Client: My target is a TusA family sulfurtransferase from Megasphaera: MNIDNTIDITDVVCPVTYVKVKVELEDMEPGQVLSVRLNSGDALQNVPRSLKNDGHRVFDVTDNEDGTYTILVERGQDD

My starting design is a 90-residue minibinder: MSKYLGGLIVIVHMFDVPDEKKARELAKKLAKAVEKGDREKVEEALKEAVENSKDKEKAEKKWEKLKKKLDGGPKNAEELYKVLMDFLNQ

Predicted complex (target, then binder):
Amino acid sequence: MNIDNTIDITDVVCPVTYVKVKVELEDMEPGQVLSVRLNSGDALQNVPRSLKNDGHRVFDVTDNEDGTYTILVERGQDD
Amino acid sequence: MSKYLGGLIVIVHMFDVPDEKKARELAKKLAKAVEKGDREKVEEALKEAVENSKDKEKAEKKWEKLKKKLDGGPKNAEELYKVLMDFLNQ
């Protein structure tokens, strides 16, 4: 499995969290994979939901065991 | 610690369980059930998530759709987890 891009959003809070992820995904092609590191709590609750709502696919979630998680996101089709 | 726990916390949050402690507790119960390949206990944990939802009517509809996929016969930990993660993207 290839990760095409990586972003860390542990330094921000919602709603800025998803805005950063969305911008990163907009520079990628459908089918490409983004690795996102995020905090537990609000980000883990809201970012995957927003990704689904925008048509992207979350297919892996890893607990980093330090209060953060890494999720793998497949960029969906436009519209 | 279960390798499924992170994904299952996300699954529980899809049912709009707002309290983070409760969501983590339910995800742990769900992870144990998934590890054992115990579909009945997976269903029990998911119904508990529905009961703890802030929007039970919407959660019940999601449960009905997920139940149909679970009835498709996943038989082990990996198959159960895959069904749940695929549902995340529905």

Where do they meet?

Consultant: The target offers a helical face with Leu44, Gln45, Pro48, Arg49 and Lys52, strands carrying Arg57 through Val61, Asp63 and Tyr69, and a loop with Ser40 and Gly41. The binder approaches mainly with its first, second and fifth helices. All structures and binding changes here are computed predictions, not observations. Each mutant is compared with the working design, the best one so far.

Client: The binder's Val10, in the first helix, rests against the target's Leu44, Pro48 and Val61. Comment on whether V10G favours or disfavours binding.

Consultant: It is predicted to disfavour binding, and the mutant cannot be placed reliably on the target. Glycine probably leaves that hydrophobic patch uncovered and may loosen the helix.

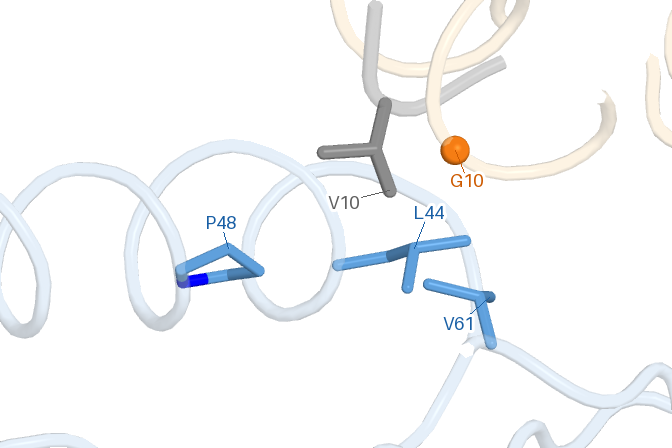
V10G beside the target's Leu44, Pro48 and Val61, with the old side chain gray, the new one orange and target residues blue. In every panel, a dashed line is a polar contact in that particular model; some don't hold up in repeat predictions, and the text doesn't count them.

Client: Glu20, in the binder's second helix, hydrogen-bonds to the backbone of the target's Gly41. Should I expect E20K to boost binding?

Consultant: No, expect a decline, with no convincing bound arrangement. Lysine cannot accept a hydrogen bond as a carboxylate does, which may be the problem.

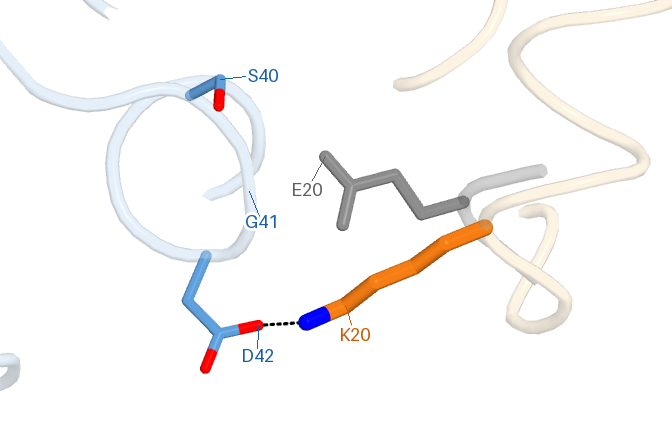
E20K with the target's Ser40, Gly41 and Asp42.

Client: Gly7, in the binder's first helix, just grazes the target's Val61. Would G7F hurt how this binder sticks?

Consultant: Yes, it's predicted to hurt, and the docking becomes uncertain. There may be too little room for a ring.

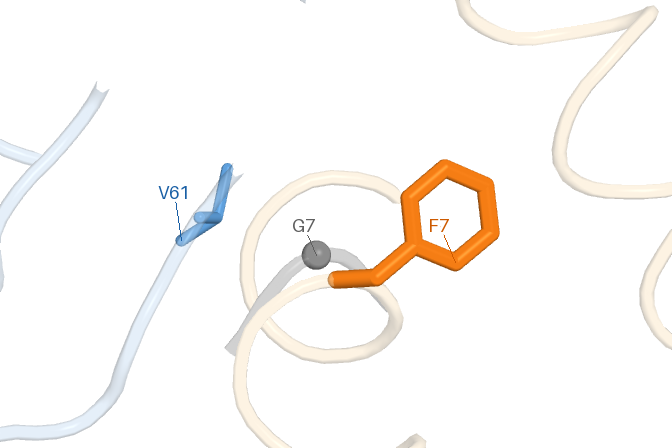
G7F with the target's Val61.

Client: The binder's Asn89, in the fifth helix, lies against the target's Arg57 and hydrogen-bonds to the backbone of Val58. Briefly, what is the expected effect of N89D?

Consultant: It is expected to diminish binding, and no dependable complex emerges. Aspartate might seem suited to a nearby arginine, but it lacks the amide hydrogen that asparagine may donate to that backbone.

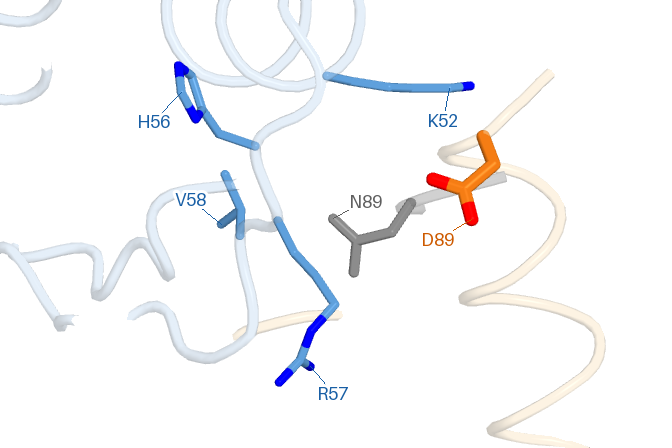
N89D with the target's Lys52, His56, Arg57 and Val58.

Client: Back to Glu20 and its bond to the target's Gly41. Does E20L reduce binding?

Consultant: Yes, the model says so, and it settles on no clear placement. Leucine, like lysine, has no hydrogen-bond acceptor in its side chain to offer this loop.

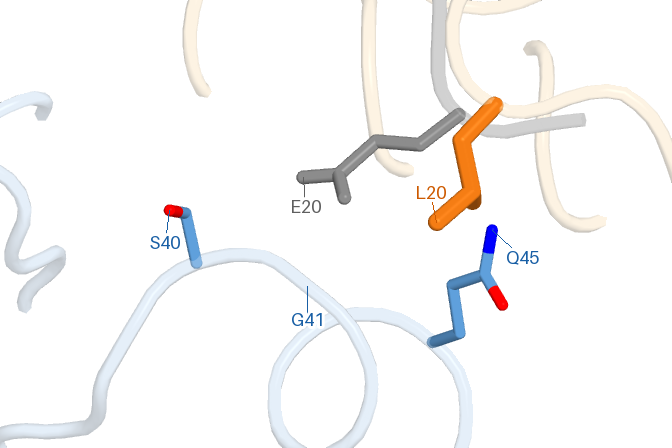
E20L with the target's Ser40, Gly41 and Gln45.

Client: Asp16, in a binder loop, forms a salt bridge with the target's Arg49. Does D16G lose or gain affinity?

Consultant: It gains a great deal of predicted affinity and becomes the working design. Gly16 makes no lasting target contact, the binder's His13 loses its backbone hydrogen bond to Arg49, and the binder's Lys62 nears the target's similarly charged Lys52. None of that explains a gain. Perhaps glycine lets the loop adopt a shape that seats the binder better.

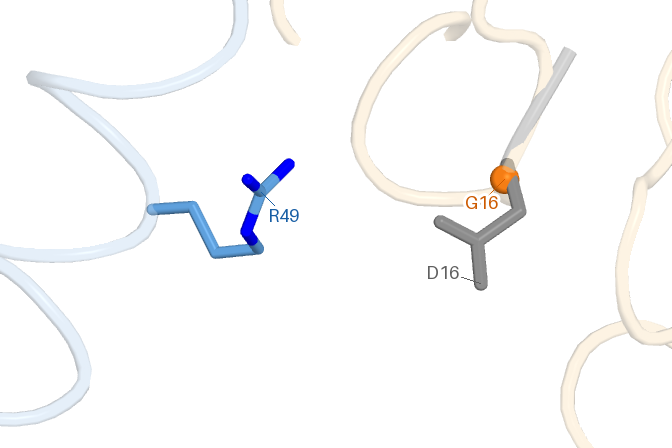
D16G with the target's Arg49.

Client: The binder's Glu20 now hydrogen-bonds to the target's Ser40 and nestles against Ser40 and Gly41. Does E20D favour or disfavour binding?

Consultant: It disfavours binding in the prediction. Asp20 keeps only the contact with Gly41. The charge is unchanged, so the three substitutions together suggest that this loop needs both a carboxylate and glutamate's reach.

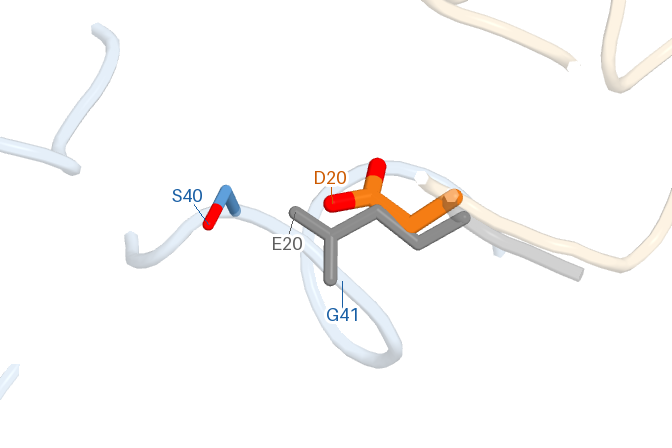
E20D with the target's Ser40 and Gly41.

Client: Met85, in the binder's fifth helix, brushes the target's Val58 and Phe59. Should I expect M85L to boost binding?

Consultant: No, expect essentially no change, so methionine stays. Leu85 skims the target's Phe59, Asp60 and Val61, while the binder's Val10 slips off Val61. One light hydrophobic contact seems to replace another.

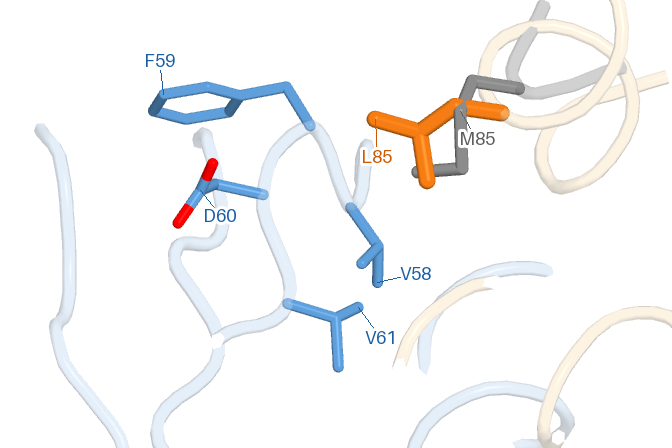
M85L with the target's Val58, Phe59, Asp60 and Val61.

Client: The binder's last residue, Gln90, makes a backbone hydrogen bond to the target's Lys52. Would Q90Y hurt?

Consultant: Yes, it's predicted to hurt. Tyr90 loses that bond and hardly reaches Lys52. A bulky ring may sit poorly at this chain end.

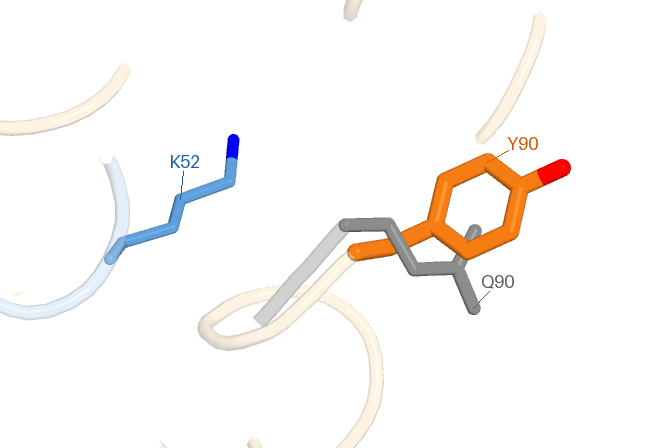
Q90Y with the target's Lys52.

Client: Arg24, in the binder's second helix, hydrogen-bonds to the target's Tyr69. What is the expected effect of R24G?

Consultant: It is expected to diminish binding. Gly24 has no stable contact with the target. It likely costs both a long hydrogen-bond donor and some helix stability.

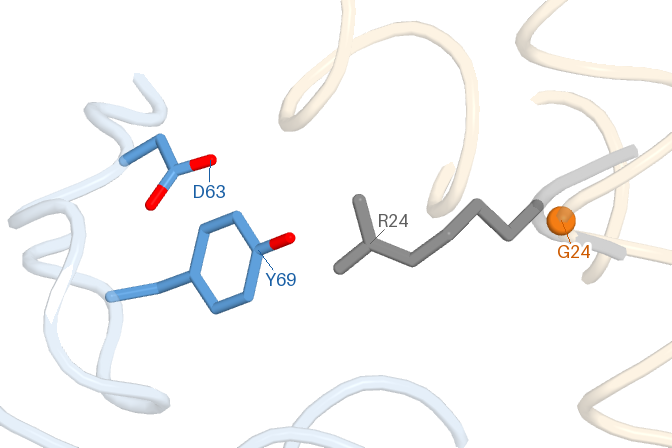
R24G with the target's Asp63 and Tyr69.

Client: Lys36, in the same helix, has no regular contact with the target. Does K36S reduce binding?

Consultant: No, it increases predicted binding, and the working design now carries D16G and K36S. Ser36 also stays clear of the target, so the contacts give no explanation.

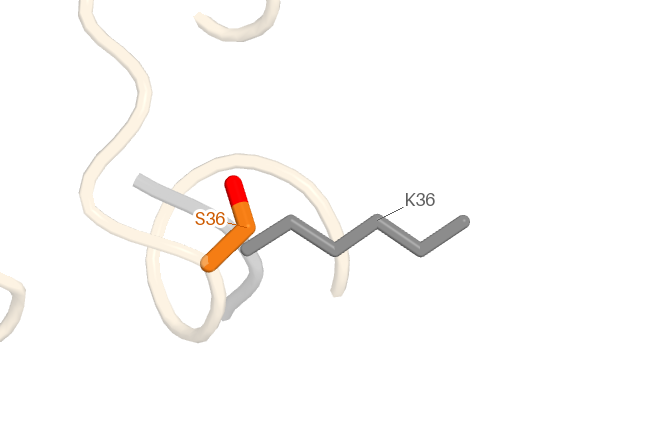
K36S, with no target residue near enough to draw.

Client: His13, in the binder's first helix, leans on the target's Gln45. Does H13S lose or gain affinity?

Consultant: It loses a lot of predicted affinity. Ser13 still meets Gln45, but the binder's Ile9 leaves the target's Tyr69, and Val10 leaves Val61. The binder's Glu20 trades its hydrogen bond to Ser40 for one to the Gly41 backbone. Histidine's bulk may help hold the whole helix in position.

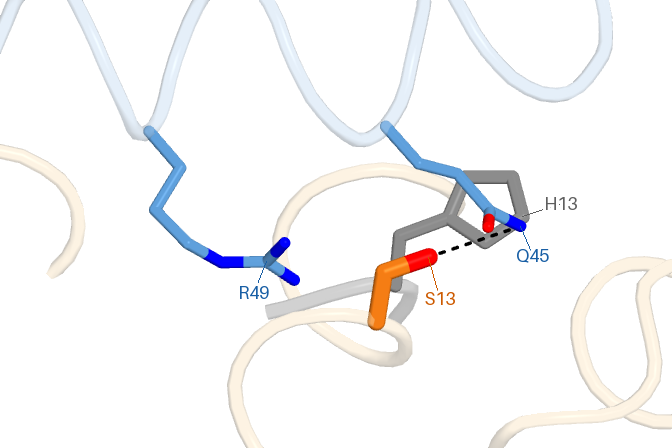
H13S with the target's Gln45 and Arg49.

Client: Gly72, in the binder's fourth helix, makes no lasting target contact. Comment on whether G72E favours or disfavours binding.

Consultant: It is predicted to do neither, and glycine stays. Glu72 doesn't engage the target either, so its charge presumably matters little.

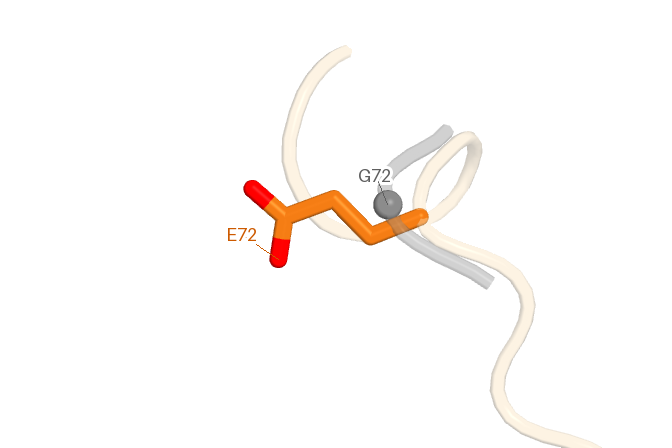
G72E, with no target residue within drawing range.

Client: Returning to Gln90 and its backbone bond to the target's Lys52, should I expect a boost from Q90W?

Consultant: No, expect a steep decline. Trp90 keeps the bond, and the binder's Met14 even gains contact with the target's Pro48 and Arg49, so the contacts don't account for the loss. Both aromatics fare poorly here, which hints that a flexible polar residue fits better.

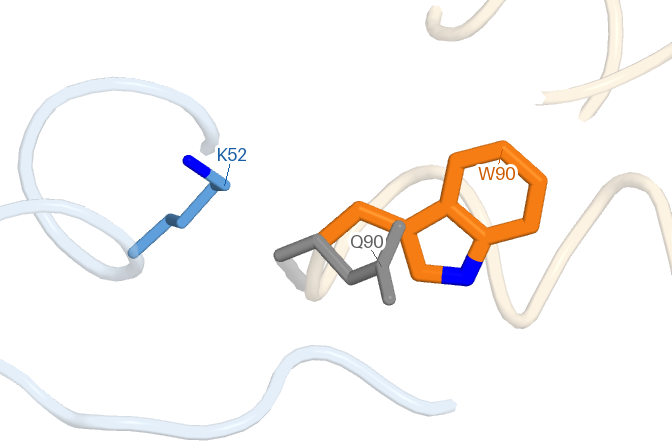
Q90W with the target's Lys52.

Client: Leu88, in the binder's fifth helix, sits against the target's Val58. Would L88I hurt?

Consultant: No, it should help, according to the model, and it joins the working design. Ile88 keeps the Val58 contact, while the binder's Met85 settles onto the target's Phe59 and Asp60, and His13 reaches Leu44. Branching closer to the backbone may shift the helices into a snugger fit.

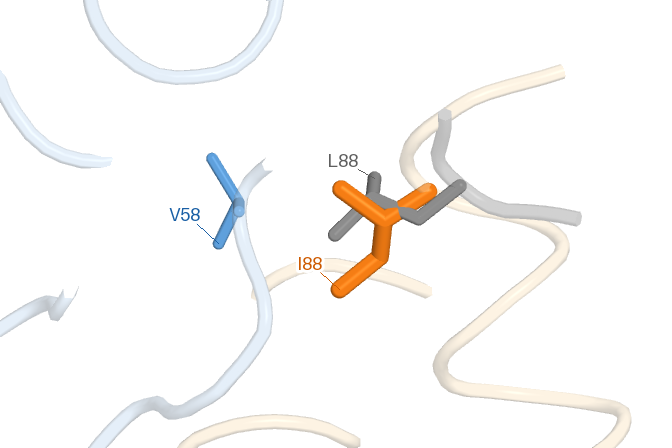
L88I with the target's Val58.

Client: Gly7 still only grazes the target's Val61. What is the expected effect of G7V?

Consultant: It is expected to diminish binding sharply. Val7 does press on Val61, but the binder's Met85 loses the target's Asp60. As with phenylalanine, added bulk may prop the two surfaces apart.

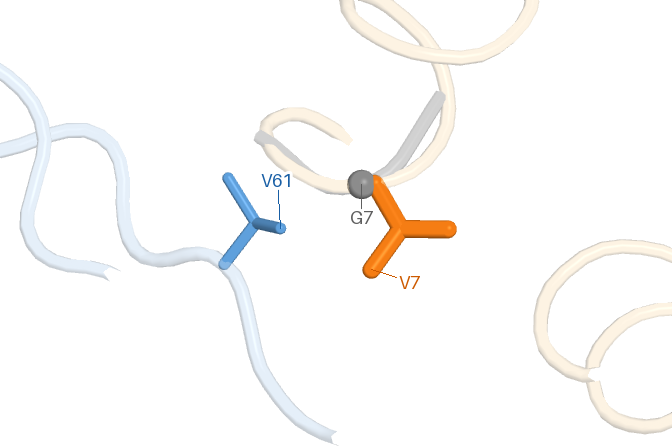
G7V with the target's Val61.

Client: Ala33, in the binder's second helix, has no consistent target contact. Does A33G reduce binding?

Consultant: Yes, the predicted drop is large. Gly33 is also out of contact, yet the binder's His13 loses the target's Leu44, and Ile88 loses Val58. Glycine may destabilise the helix or the packing that supports the binding face.

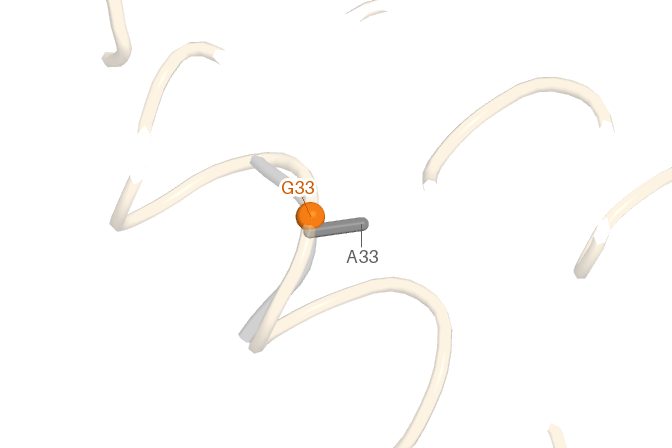
A33G, with no target residue close enough to show.

Client: Leu80, in the binder's fifth helix, doesn't engage the target. Does L80I lose or gain affinity?

Consultant: Neither, as modelled, so leucine stays. Ile80 remains off the interface, and the binder apparently tolerates either isomer.

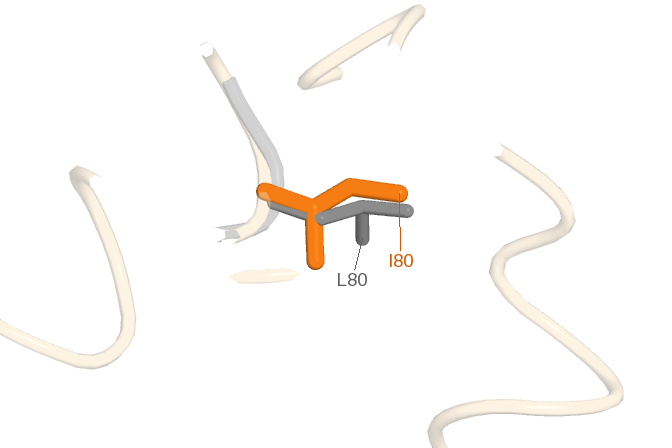
L80I, with no target residue near enough to appear.

Client: The binder's Val10 covers the target's Leu44, Pro48 and Val61. Does V10L favour or disfavour binding?

Consultant: It is predicted to do neither, so valine stays. Leu10 holds only Pro48, and the binder's Ile88 comes off the target's Val58. Set beside the glycine result, this suggests that having a hydrophobic side chain matters more than its exact shape.

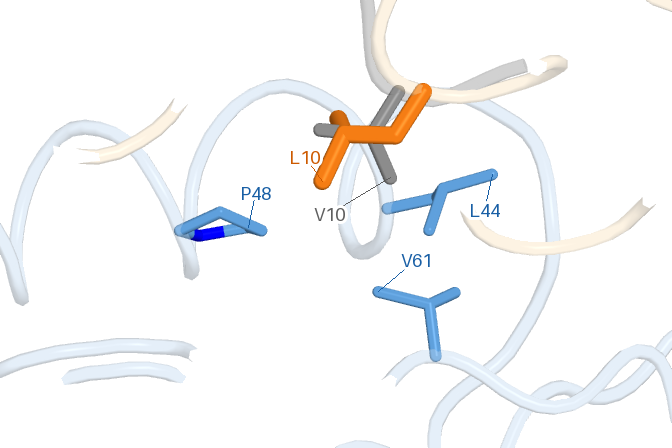
V10L with the target's Leu44, Pro48 and Val61.

Client: Which design comes out best overall?

Consultant: The one carrying D16G, K36S and L88I, which is predicted to bind far better than the start, with a confidently modelled interface. Its sequence is: MSKYLGGLIVIVHMFGVPDEKKARELAKKLAKAVESGDREKVEEALKEAVENSKDKEKAEKKWEKLKKKLDGGPKNAEELYKVLMDFINQ

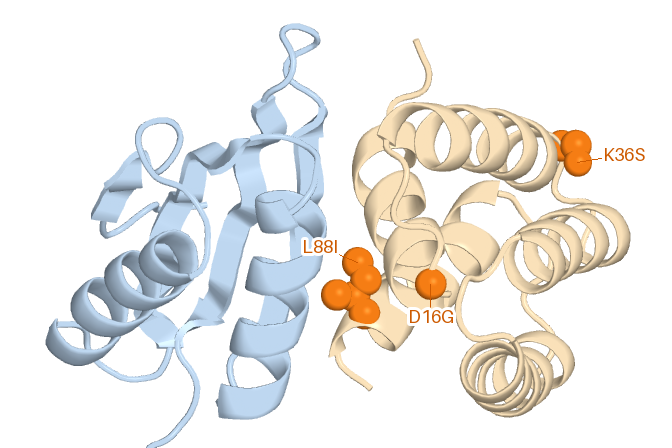
The final complex, with the target pale blue, the binder pale orange and side chains that differ from the start as orange spheres.

Client: So what does this target want from a binder?

Consultant: The predictions favour a hydrophobic centre. The binder's Val10 covers the target's Leu44, Pro48 and Val61, flanked by Ile9 on Tyr69 and the histidine at 13 on Leu44 and Gln45. Along the target's strand, they prefer isoleucine to leucine at binder position 88, against Val58, and accept methionine or leucine at 85, near Phe59 and Asp60.

Around that centre they favour particular polar side chains on the binder. Glutamate at 20 meets the target's Ser40–Gly41 loop, arginine at 24 pairs with Asp63 and Tyr69, and asparagine at 89 bonds to the Val58 backbone. The binder's Pro18 and Gln90 add backbone hydrogen bonds to the target's Gln45 and Lys52.

The predictions argue against bulk at binder position 7, aromatics at 90, serine at 13, aspartate at 89, a shorter or non-acidic residue at 20, and glycine at helical positions 10, 24 and 33. They also favour glycine at 16 and serine at 36, though neither holds onto the target and glycine gives up a salt bridge to do so.